Designing a nanobody against the POTRA domain of TP_0326

A helix that mixes valines with lysine, glutamate and arginine poses an awkward chemical problem: a binder has to cover small nonpolar patches without stranding the neighbouring charges away from water. Such a helix, with a leucine and an asparagine in nearby loops, forms our site on the POTRA domain of TP_0326, a putative outer membrane protein assembly factor from Treponema pallidum.

Target: PSVKGIKMVGNSQIRSGDLLSKILLKKGDIYNEVKMKVDQESLRRHYLDQGYAAVKISCEAKTEAGGVVVQFTIQEG

Starting nanobody: QLQLVESGGGLVQPGGSLRLSCEASGFIPSIVVTGWYRQAPGKQRELVAFIFFHSFTYYADSVKGRFTISRDNAKNTVYLQMNSLRPEDTAIYYCAASYLKDFFDMKYWGKGTPVTVSS

Predicted complex (target, then binder):
């Protein structure tokens, strides 16, 4: 299935556009669970590098008409 | 130039265990992911597990709970502990490494270490 969209939830200290620039998944790509898990870790690394030592990130993929929406949920700590 | 050398393969009975080692040598400035792939005869090479940075690990569903990847930075070595081995784990196991942007297009590969699980 294809990626229809990517959502960032819970990011108040780092803009969604900045976070999107750090990940491999893009709208229109074929969904790949391994890429999603690596992107989760890349986002976590980005927050750690900015000093957010208690950051927690989860991810999920939701099947919707025409593809998959990937959501990263961020607790900045 | 980065060189990867696998060791630890061999013949083992079903239910047995092996520990594979992947030692990295040469220039290693920015390796961020190291992984294990395997290729059974007549099949495509498939991802088994990888370790990202220092502690994030990923496992293919077929090996979860049985295989453990780990890293010893002092030795520049990544290990794959394989427990509860099954005949379908028979394959040549390859160590691979990449920089962050290339982790789905691994640039560095070892020569492989064969693992045979047979009664």
């Amino acid at each position: 299935p294809s990626v229809k969209g990517i959502k960032m939830v819970g990011n108040s200290q780092i803009r969604s556009g900045d976070l999107l620039s750090k990940i491999l998944l893009k709208k229109g790509d074929i969904y790949n669970e391994v890429k999603m898990k690596v992107d989760q870790e890349s986002l976590r690394r980005h927050y750690l590098d900015q000093g957010y030592a208690a950051v927690k990130i989860s991810c999920e993929a939701k099947t919707e008409a025409g593809g998959v929406v990937v959501q990263f949920t961020i607790q900045e700590g | 130039q980065l060189q990867l050398v696998e060791s630890g393969g061999g013949l083992v009975q079903p239910g047995g265990s092996l520990r594979l080692s992947c030692e990295a040598s040469g220039f290693i400035p920015s390796i961020v992911v190291t992984g294990w792939y395997r290729q059974a005869p007549g099949k495509q090479r498939e991802l088994v597990a990888f370790i990202f940075f220092h502690s994030f690990t990923y496992y293919a569903d077929s090996v979860k709970g049985r295989f453990t990847i780990s890293r010893d930075n002092a030795k520049n070595t990544v290990y794959l502990q394989m427990n509860s081995l099954r005949p379908e784990d028979t394959a040549i196991y390859y160590c691979a490494a990449s920089y962050l942007k290339d982790f789905f297009d691994m640039k560095y590969w070892g020569k492989g270490t064969p693992v045979t699980v047979s009664s």

The structures, and the effect of every mutation, come from computational prediction rather than measurement. Residues are numbered sequentially along each chain, not by an antibody scheme. The starting nanobody cannot be placed reliably on the target.

1. The first variant, F to Y at position 52 in CDR2 with F to L at position 104 in CDR3, leaves predicted affinity as poor as before. Neither design settles into a trustworthy pose, so there are no contacts to interpret, and we keep the starting sequence.

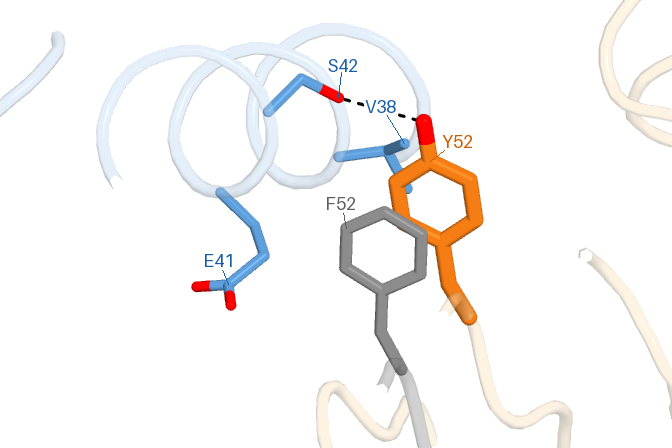
F to Y at position 52, with the old side chain gray, the new one orange, and target V38, E41 and S42 blue. The close-ups each come from a single predicted structure, whose polar contacts are dashed; the text counts only contacts that most of the models share.

2. Consider F to L at position 52 alone, which improves predicted binding. The nanobody now has a defined pose, with L52 resting against target V38 and E41. Leucine keeps the hydrocarbon character in a smaller, more flexible form, and probably fits where the rings of phenylalanine and tyrosine do not. L52 is carried forward.

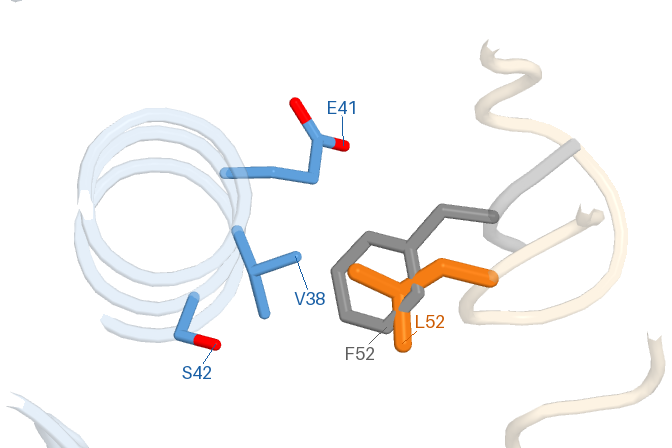
F to L at position 52, beside target V38, E41 and S42.

3. In the modelled complex, F to K at position 56 in CDR2 reduces affinity. F56 lies against target E41, and although lysine could in principle pair with that carboxylate, the pose becomes uncertain. The ring may offer a broad surface for the glutamate's methylene groups that lysine cannot match. F56 stays.

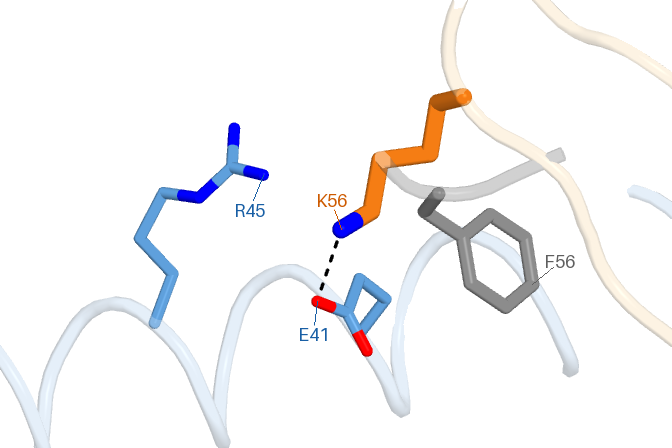
F to K at position 56, with target E41 and R45.

4. The variant with F to V at position 103 and F to E at position 104 is predicted to engage the target less strongly than the best design so far. F103 covers target V34 and V38, while F104 meets target L24, V34 and K35. With both replaced, no dependable pose remains. Losing two rings at once may remove too much packing, but we cannot divide the blame, and neither mutation is kept.

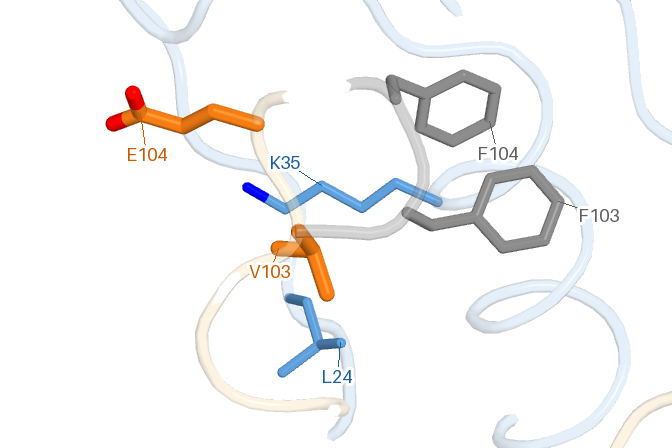
F to V at position 103 and F to E at position 104, with target L24 and K35 and the old binder laid onto the new pose.

5. The binder with V to I at position 32 in CDR1 and F to D at position 104 is expected to outbind the best design so far. D104 gives up target L24 and V34 but stays against target K35 and forms a salt bridge with it, and binder F103 now reaches that lysine too. Position 32 has no consistent contact before or after. The charge pair is thus the likelier explanation, though it is not isolated. Both mutations go forward.

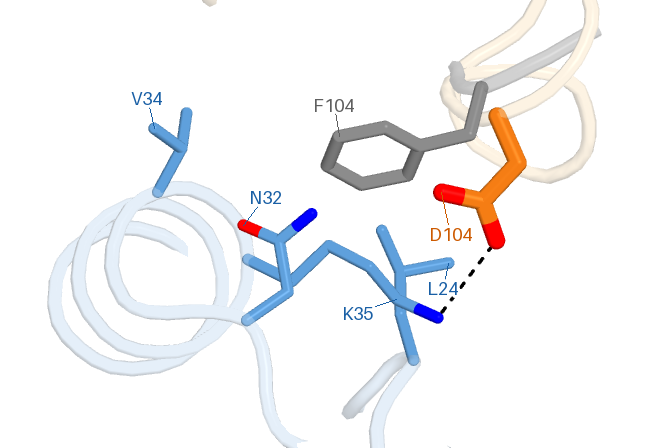
F to D at position 104, with target L24, N32, V34 and K35.

6. L to N at position 52, with L to W at position 100 in CDR3, greatly weakens predicted affinity. Beforehand, L52 sits on target V38 and E41, and L100 only grazes target L24, V38 and S42; afterwards the placement is unreliable. A polar amide may suit the valine poorly, or tryptophan may be too bulky for its spot. Both are dropped.

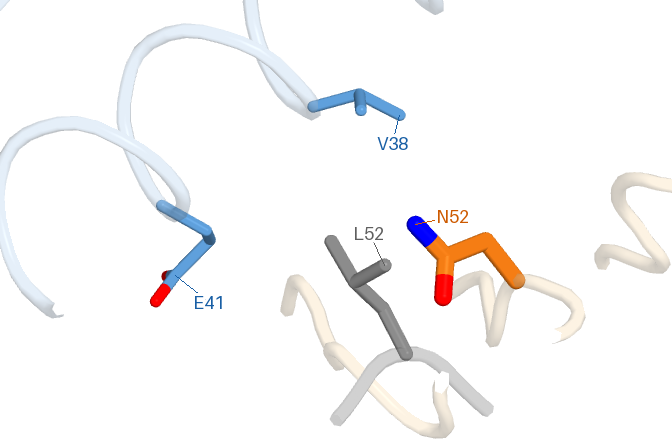
L to N at position 52, beside target V38 and E41.

7. Take Y to R at position 99 in CDR3, which improves computed binding slightly. Neither side chain holds a contact with the target, so the contacts do not explain the gain. R99 is retained.

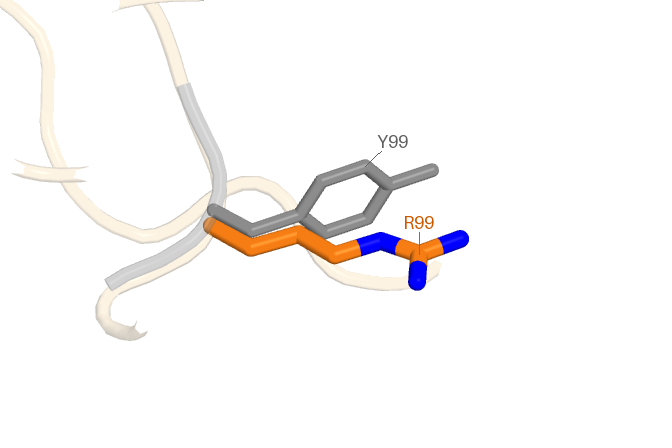
Y to R at position 99, with no target residue near enough to draw.

8. For the modelled complex, K to T at position 101 with F to V at position 103 is a strongly affinity-reducing change. K101 merely brushes target L24, whereas F103 by now spans target L24, V34, K35 and V38. The variant has no credible pose. In this version of CDR3 the ring's coverage may be hard to spare, although the two effects cannot be separated. Neither mutation is adopted.

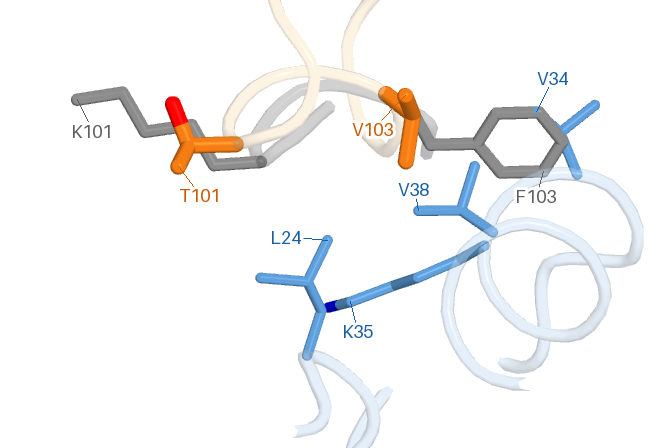
K to T at position 101 and F to V at position 103, with target L24, V34, K35 and V38 and the old binder superposed on the new pose.

9. The binder with L to D at position 100 falls far short of the best design so far in predicted binding. L100 leans on target L24, and with aspartate the pose is no longer well defined. A carboxylate may be costly beside that nonpolar residue, or may disturb the shape of CDR3. We keep the leucine.

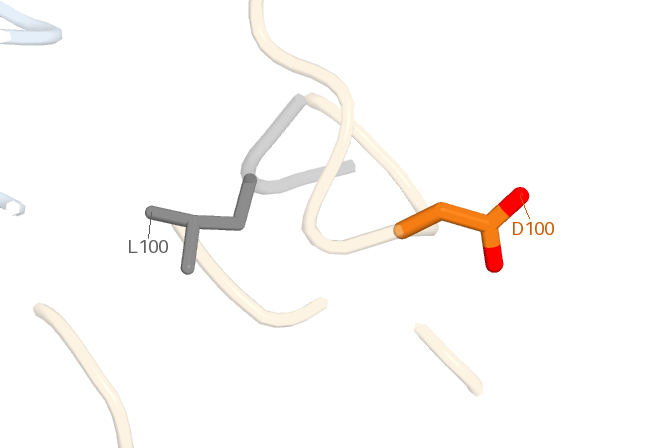
L to D at position 100, with the old binder laid onto the new pose and no target residue near enough to draw.

10. Combining I to T at position 28 in CDR1, L to G at position 100 and K to T at position 101 slightly improves predicted affinity. Position 28 has no lasting contact either way. G100 loses the packing against target L24, while T101 lightly touches target L24, V38 and S42. Leucine is therefore dispensable here, suggesting that aspartate's problem is what it introduces. All three go forward, with no way to credit one.

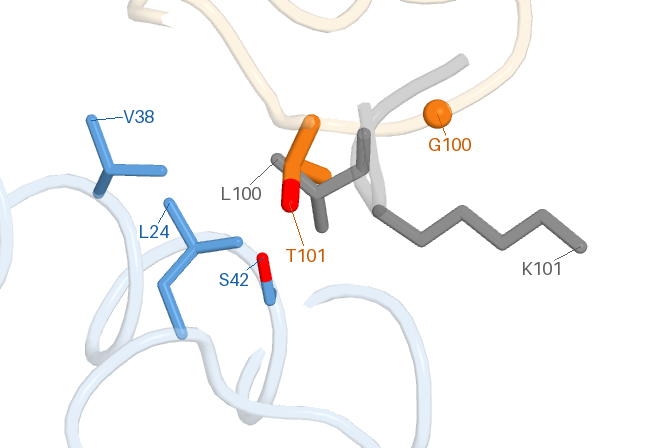
L to G at position 100 and K to T at position 101, with target L24, V38 and S42 and the old binder superposed on the new pose.

11. Consider H to G at position 54 in CDR2 with F to V at position 103, which leaves modelled binding about the same. Neither residue at 54 engages the target steadily. V103 keeps only a glancing contact with target V34, but binder Y58 now meets target K37, and binder D102 meets target L24. These gains may offset the missing ring in this altered loop. The best design so far stands.

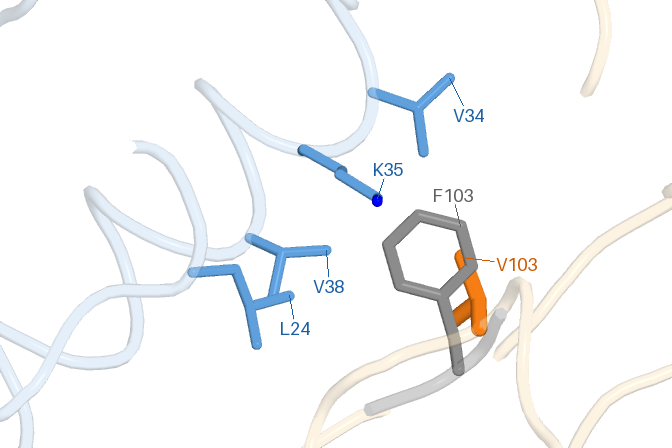
F to V at position 103, with target L24, V34, K35 and V38.

12. The variant with F to V at position 103 and D to F at position 104 is predicted to engage the target far more strongly than the best design so far. Again V103 just skims target V34, and binder D102 picks up target L24. The restored F104 trades the salt bridge for packing across target N32, V34 and K35. Since variant 11 includes V103 without a gain, F104 seems to be the important difference, though position 54 also differs. Perhaps this patch is best served by one ring across the two positions. Both mutations are kept.

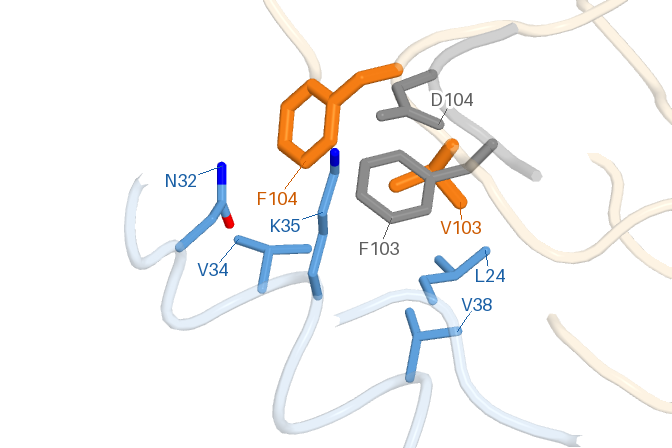
F to V at position 103 and D to F at position 104, with target L24, N32, V34, K35 and V38.

13. In the computed complex, T to H at position 101 with F to Y at position 104 lowers affinity. T101 rests on target V38; H101 keeps that contact, adds target L24 and hydrogen bonds to the backbone of target K22. Y104 has the same partners as F104, but binder L52 loses target V38. The larger histidine may shift the binder, or the tyrosine hydroxyl may be costly to bury. Despite the added contacts, neither is retained.

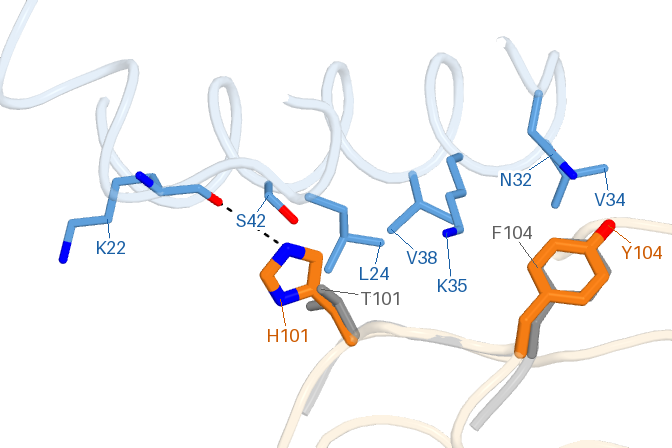
T to H at position 101 and F to Y at position 104, with target K22, L24, N32, V34, K35, V38 and S42.

14. The binder with T to E at position 34, F to D at position 104 and D to N at position 105 is predicted to underperform the best design so far by a wide margin. Binder positions 34 (CDR1) and 105 (CDR3) make no stable contact in either design. D104 regains the salt bridge to target K35 and hydrogen bonds to target N32, but leaves target V34. New packing by binder L47, Y58 and V103, on target V34, K37 and V38 respectively, does not compensate. Having no ring at either 103 or 104 is a plausible cause, as in variant 4, though the other mutations may contribute. All three are discarded.

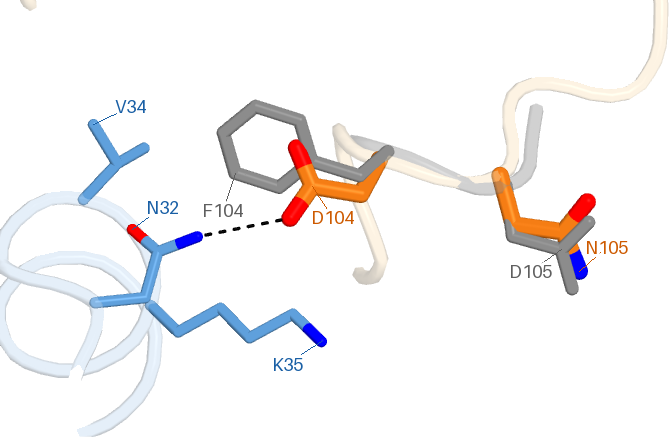
F to D at position 104 and D to N at position 105, with target N32, V34 and K35.

The best design overall is variant 12, with a confidently modelled interface and far better predicted binding than the start. It differs from the starting nanobody by T28, I32, L52, R99, G100, T101 and V103.

Final nanobody: QLQLVESGGGLVQPGGSLRLSCEASGFTPSIIVTGWYRQAPGKQRELVAFILFHSFTYYADSVKGRFTISRDNAKNTVYLQMNSLRPEDTAIYYCAASRGTDVFDMKYWGKGTPVTVSS

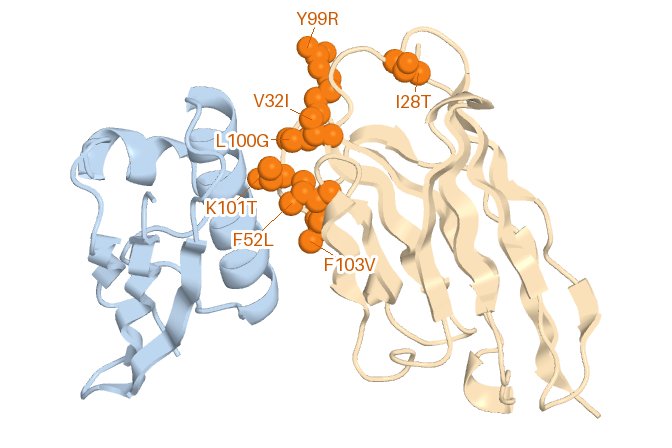
The final complex, with the target pale blue, the binder pale orange, and side chains that differ from the start as orange spheres.

The predictions favor a largely nonpolar, aromatic surface laid along the target helix. In CDR2, F50 covers target V34 and V38, L52 meets V38 and E41, F53 lies across E41, S42 and R45, F56 rests on E41, and Y58 on V34. Leucine is preferred to a ring at 52, and phenylalanine to lysine at 56; positions 50, 53 and 58 are untested. In CDR3, the small T101 sits on target V38, D102 on L24, and F104 on N32, V34 and K35.

The favored arrangement keeps one phenylalanine at binder position 103 or 104, best as V103 with F104 in the final loop. The predictions argue against aspartate at 100 and, less certainly because other mutations accompany them, against losing both rings or introducing N52, W100, H101 or Y104. Aspartate at 104, paired with target K35, can feature in an improved design, but the strongest predicted binding comes with a ring there.